The target is a PadR family transcriptional regulator, the regulatory protein PadR from Spiroplasma.

Target sequence: MDVQLKKGVIELVILKMLNKQDMYGYEINNQINTRLEINKSTVYAILQKLIINNYCEIFIGELSDGPIRKYYRLTEKGKAYLENLEGEWKKFMHKVQDLLKCDY

Starting binder: GEPDYDDLTIPEMLELLRKFASPKEYEIVKKDILRAKSQDAAFDVFANFNVGRVSSEELYEAVKKVRQ

Every structure and outcome here is a computed prediction, and none has been tested experimentally.

We begin with two mutations in the binder's loops, Tyr5 to Asn and Gly52 to Leu. The predicted effect is strongly negative. Originally, Tyr5 rests against the target's Ser41 and hydrogen-bonds to it through its own backbone, while the backbone of Gly52 bonds to the target's Gln48. The variant has no reliable placement on the target. Losing the ring or crowding the glycine's spot could be responsible, and the starting design remains the current lead.

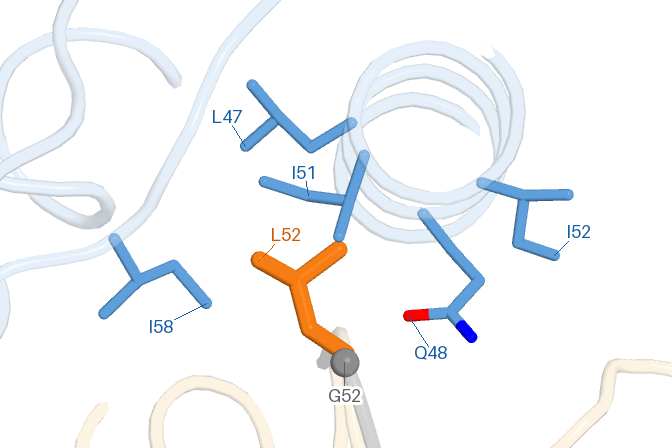
Gly52 to Leu, laid onto the earlier pose near target Leu47, Gln48 and Ile51, with the old side chain gray, the new one orange and target residues blue. These views use one predicted model apiece and draw its polar contacts as dashes; only those that persist from model to model count as bonds in the text.

The second trial changes Asp4 to Tyr in the opening loop and Asp40 to Asn in helix 3. The calculation shows no real preference, so neither is kept. Tyr4 lies against the target's Asn39, as aspartate does. At binder position 40, a salt bridge to the target's Lys40 becomes a hydrogen bond, suggesting that a neutral polar group can serve there.

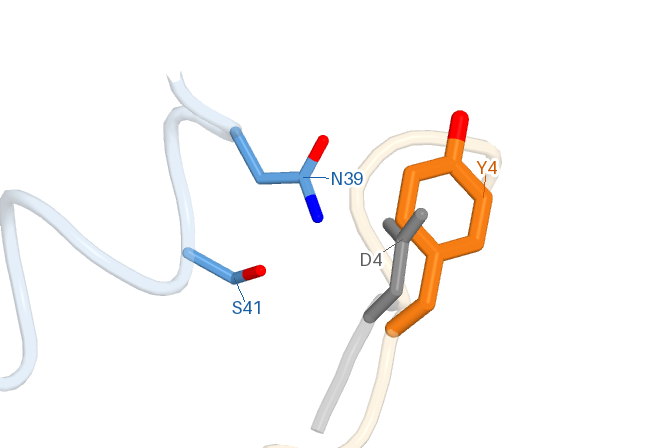
Asp4 to Tyr, with target Asn39 and Ser41.

Next comes Ser56 to Asn, in helix 4. This is predicted to boost binding. Serine only grazes the target's Ala45 and Gln48, whereas asparagine packs against both and hydrogen-bonds to the Ala45 backbone. The longer polar side chain apparently closes a gap, and this variant becomes the current lead.

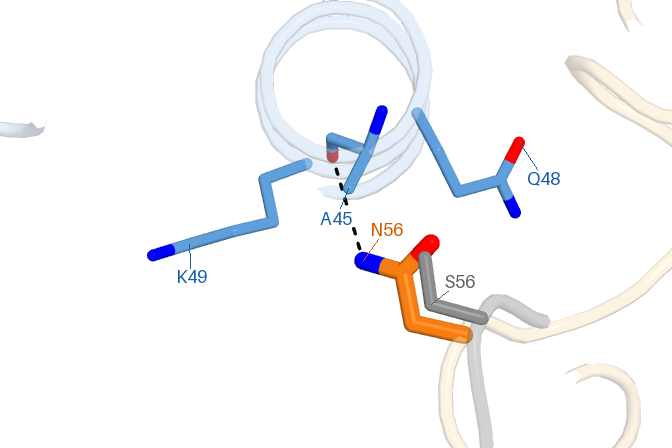
Ser56 to Asn, with target Ala45, Gln48 and Lys49.

In trial four, Pro3 to Ser in the opening loop accompanies Asn56 to Met. The calculation disfavors the pair. Ser3 gains a bond from its backbone to the target's Ser41, which proline only brushes. Met56 still packs against target Ala45 and Gln48 but loses the hydrogen bond. That loss is a plausible cause, although removing proline may also loosen the loop. We keep Pro3 and Asn56.

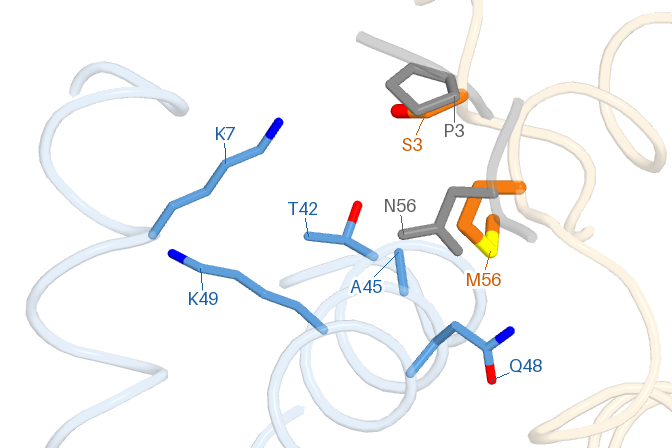
Asn56 to Met and Pro3 to Ser, with target Lys7, Thr42, Ala45, Gln48 and Lys49.

Now Tyr5 to Asn returns, with Val51 to His in the loop after helix 3. Binding is predicted to diminish sharply. In the current lead, Tyr5 touches target Ser41, and Val51 sits against target Tyr44 and Tyr72 while its backbone bonds to Lys70. No dependable complex emerges for the variant, which is dropped. Both trials with Asn5 end this way, but neither tests it alone.

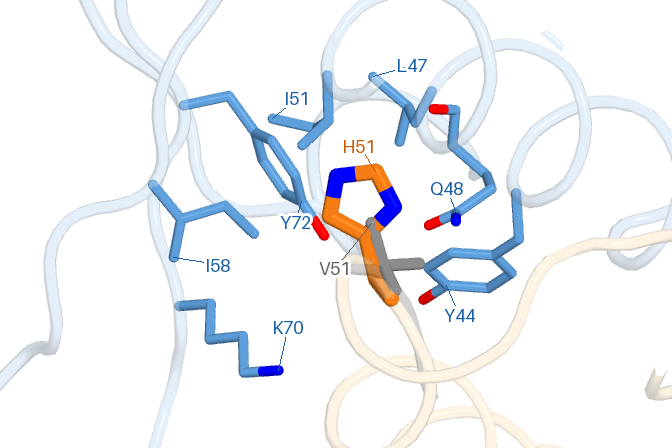
Val51 to His, overlaid on the earlier pose among target Tyr44, Leu47, Ile58 and Tyr72.

Trial six makes a single mutation, Val51 to Lys. It is heavily disfavored by the calculation. Valine's fit against the two target tyrosines gives way to an uncertain pose. That patch is largely hydrophobic and probably accommodates a long, charged side chain poorly. Valine stays.

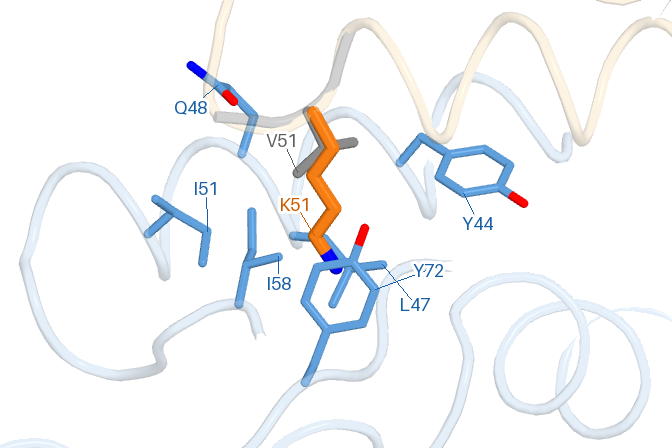
Val51 to Lys, overlaid on the earlier pose among target Tyr44, Leu47, Ile51 and Tyr72.

Moving into helix 3, we try Phe43 to Met with Ala47 to Asp. The predicted effect is very negative. Phe43 normally covers target Lys40, Ser41 and Tyr44, and Ala47 also meets Tyr44, but this variant cannot be placed with confidence. Pressing a carboxylate against that ring may be costly, though methionine could contribute too. Both are discarded.

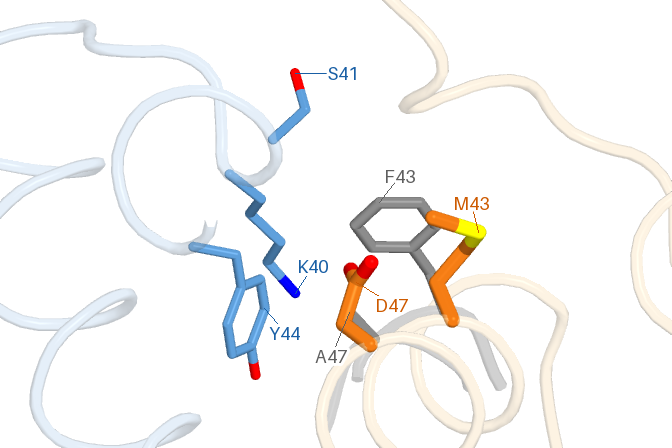
Phe43 to Met and Ala47 to Asp, with target Lys40, Ser41 and Tyr44.

At the same positions, trial eight makes Phe43 to Leu and Ala47 to Gly. The calculation favors this pair, giving a new current lead. Leu43 keeps only the contact with target Lys40, and Gly47 scarcely reaches Tyr44. Elsewhere, the binder's Pro3 gains packing against target Ala45, and Tyr5 recovers its backbone bond to Ser41. Less bulk on the helix may let the opening loop settle closer.

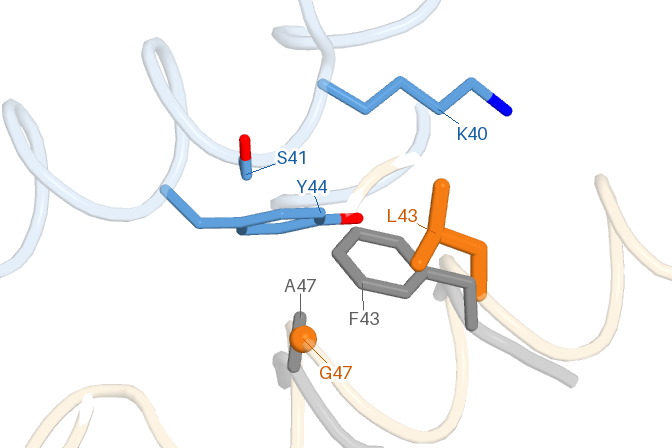
Phe43 to Leu and Ala47 to Gly, with target Lys40, Ser41 and Tyr44.

We then combine Val45 to Thr in helix 3 with Arg53 to Met in the following loop. The predicted effect is neutral, and the current lead stands. Threonine gives up valine's contact with target Pro67. Arg53 skims target Gln48 and Lys70, and methionine skims only Lys70. Both positions seem peripheral.

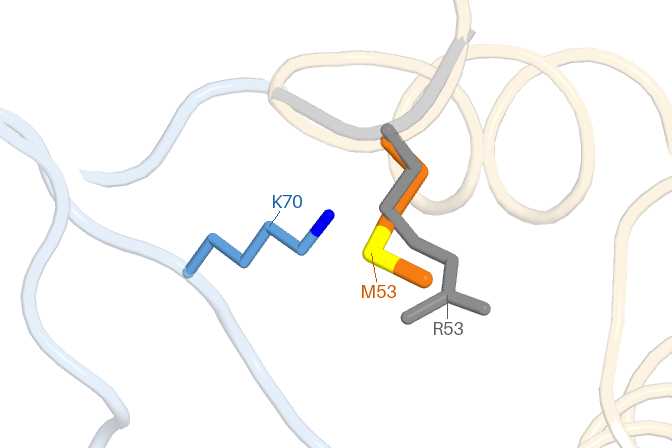
Arg53 to Met, with target Lys70.

Trial ten pairs Asp40 to Trp with Val51 to Leu. Together they are predicted to diminish binding. Trp40 trades the salt bridge for packing against target Asn33 and Lys40, plus a bond from its backbone to Lys40. Leu51 adds target Gln48 and Ile51 to valine's partners, now Tyr44, Leu47 and Tyr72. The added contacts do not explain the decline, though either larger residue might strain the fit. Neither goes forward.

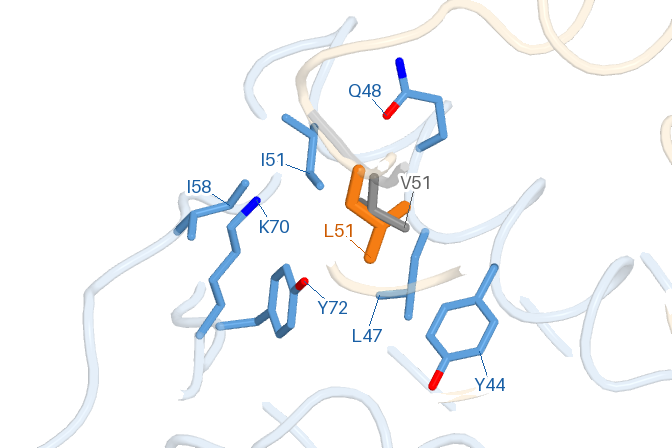
Val51 to Leu, with target Tyr44, Leu47, Gln48, Ile51 and Tyr72.

What about Leu43 to Tyr, by itself? The calculation strongly disfavors it. Tyrosine reaches beyond target Lys40 to Ser41 and Tyr44, much as phenylalanine does, while the binder's Pro3 loses Ala45. This fits the idea that a ring here hinders the opening loop, and the hydroxyl may add a burial cost. Leucine is retained.

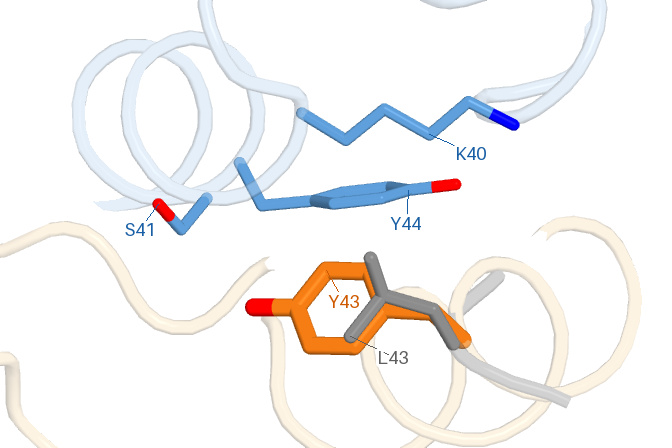
Leu43 to Tyr, with target Lys40, Ser41 and Tyr44.

Trial twelve is Asp40 to Gln. Predicted binding is essentially unchanged. Glutamine lies against target Lys40 without a salt bridge, and the binder's Ile28 picks up target Ile68. As the asparagine variant suggests, this charge appears dispensable, but with no gain we keep aspartate.

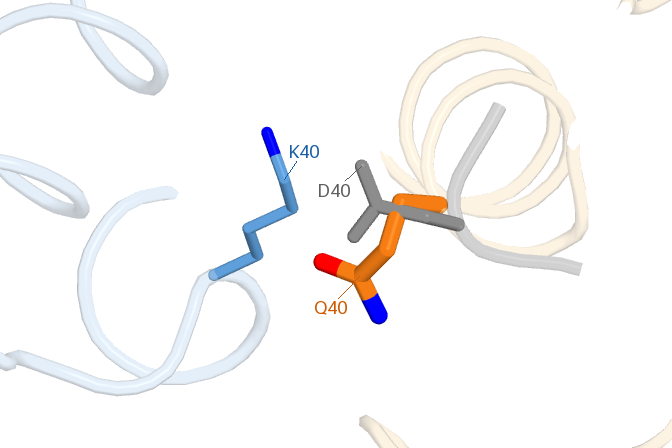
Asp40 to Gln, with target Lys40.

Then we make Asp4 to Glu and Gly47 to Ala. The calculation neither favors nor disfavors them, so the current lead holds. Asp4 now only brushes target Asn39 and Ser41, and glutamate brushes just Ser41. Ala47 restores packing against target Tyr44. Glycine therefore seems inessential, hinting that Leu43 matters more in the earlier gain.

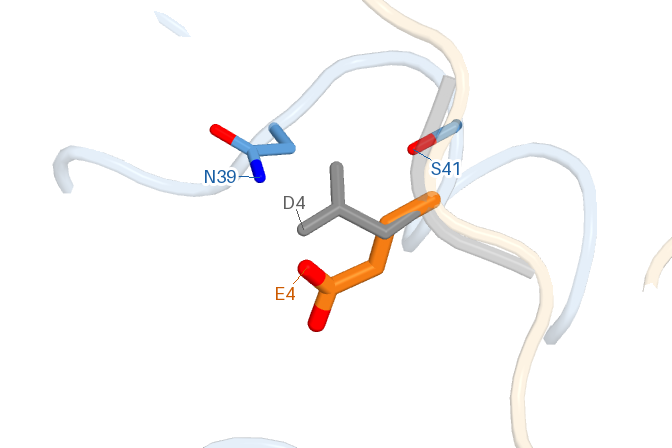
Asp4 to Glu, with target Asn39 and Ser41.

Trial fourteen brings Asp6 to Asn in the opening loop, with Val51 to Ser. The predicted effect is negative. Asp6 hydrogen-bonds to the backbones of target Lys40 and Ser41 and to the Ser41 side chain; of these bonds, asparagine keeps only the one to Lys40. Ser51 gains a hydrogen bond to target Tyr72 but loses Tyr44 and Leu47. Either the thinner polar network or the lost hydrophobic packing could account for the result, and both mutations are set aside.

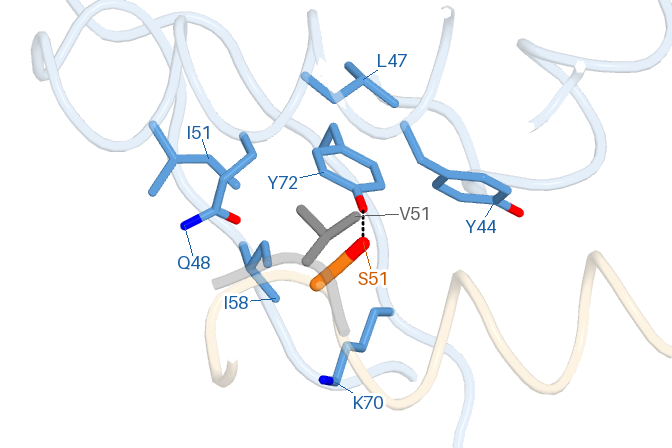
Val51 to Ser, with target Tyr44, Leu47, Lys70 and Tyr72.

Back in helix 3, we try Asn48 to Tyr and Phe49 to Gln. These are predicted to diminish binding. Both positions keep their backbone bonds to target Lys70. Tyr48 adds packing against target Gly25, Tyr44, Leu47 and Tyr72, with hydrogen bonds to Asn29 and the Gly25 backbone. However, the binder's Pro3 loses Ala45 and Tyr5 loses its bond to Ser41. The new ring may shift the binder, or losing phenylalanine may weaken its fold. We keep neither.

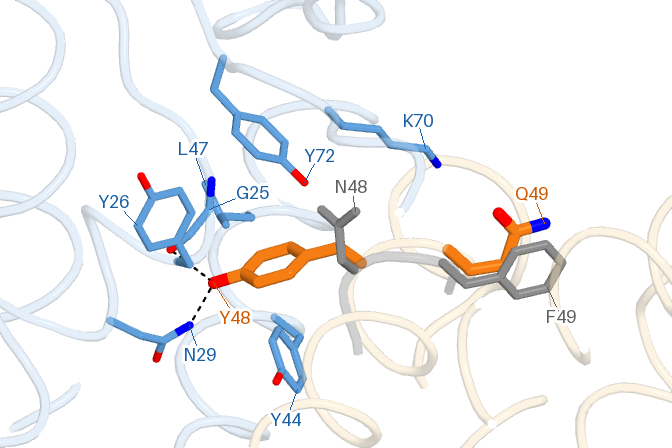
Asn48 to Tyr and Phe49 to Gln, with target Gly25, Asn29, Tyr44, Lys70 and Tyr72.

Trial sixteen is Asp40 to Tyr. Its predicted effect is severely negative, and it is rejected. The salt bridge to target Lys40 is gone, and no trustworthy pose remains. Since the neutral amides are tolerated, the ring's bulk is a likelier cause than the missing charge.

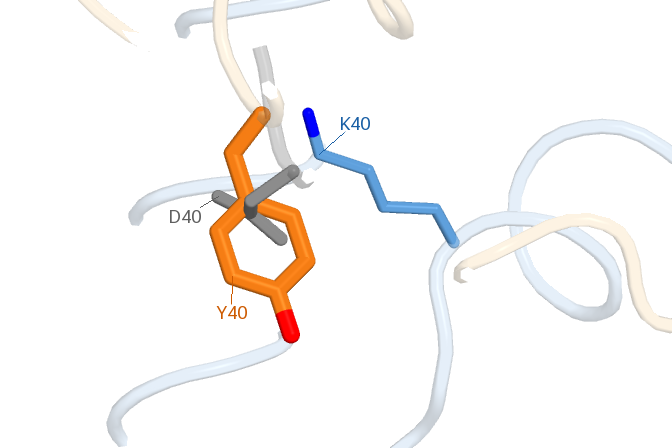
Asp40 to Tyr, with target Lys40.

Trial seventeen revisits Asp4 to Tyr, alongside Asn48 to Asp. The pair is predicted to boost binding, and both are kept. Tyr4 turns a glancing contact with target Asn39 into steady packing. Asp48 preserves its backbone bond to target Lys70, packs against that residue and adds a side-chain hydrogen bond to its backbone. A carboxylate is a good acceptor for such a bond, but this trial cannot divide the credit.

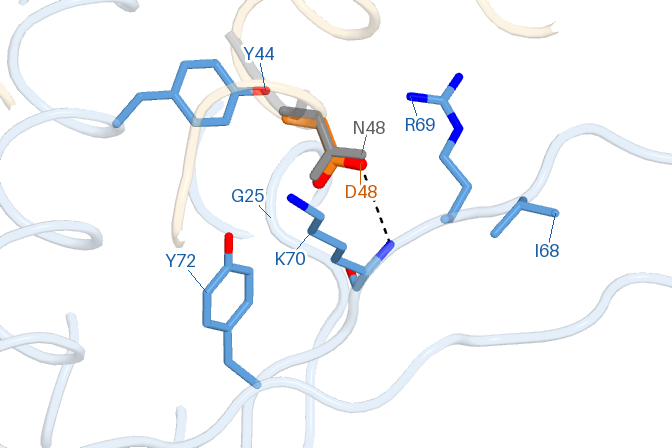
Asn48 to Asp, with target Tyr44, Arg69, Lys70 and Tyr72.

That variant is the best overall, with a confidently modelled interface and a large predicted improvement over the start. It carries Asp4 to Tyr, Phe43 to Leu, Ala47 to Gly, Asn48 to Asp and Ser56 to Asn.

Final binder: GEPYYDDLTIPEMLELLRKFASPKEYEIVKKDILRAKSQDAALDVFGDFNVGRVSNEELYEAVKKVRQ

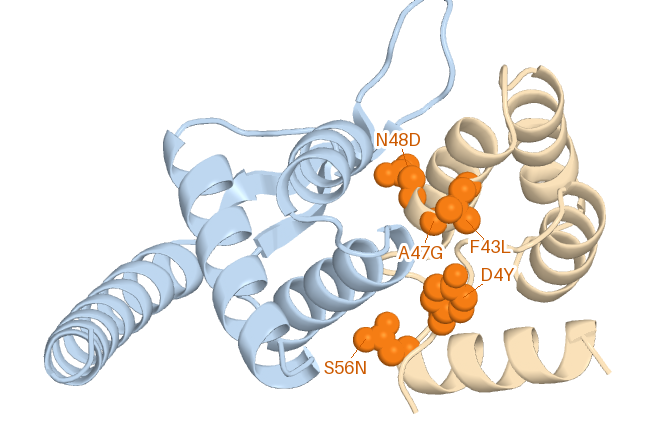
The whole final complex, with the target pale blue, the binder pale orange and side chains that differ from the start as orange spheres.

So what does this target want? Around its Asn39, Lys40 and Ser41, the predictions favor a closely seated binder loop, with Asp6 accepting hydrogen bonds and Pro3, Tyr4 and Tyr5 supplying packing. Its Lys40 pairs with binder Asp40 and Asp44, and its Lys7 with Glu2, although Asp44 and Glu2 are never varied. Position 40 also tolerates a neutral amide.

Facing the target's Lys40 and Tyr44, the predictions favor leucine at binder position 43 and glycine or alanine at 47. They favor compact, hydrophobic Val51 on the target's Tyr44, Leu47 and Tyr72, and Asn56 reaching the Ala45 backbone. Binder positions 48, 49 and 51 bond through their backbones to target Lys70, with aspartate at 48 adding another link, while Gly52 bonds to target Gln48.

The clearest things to avoid are tyrosine at binder positions 40 and 43 and lysine at 51. Against this target, the predictions favor modest side chains that preserve the hydrogen-bond network over bulky ones that simply touch more surface.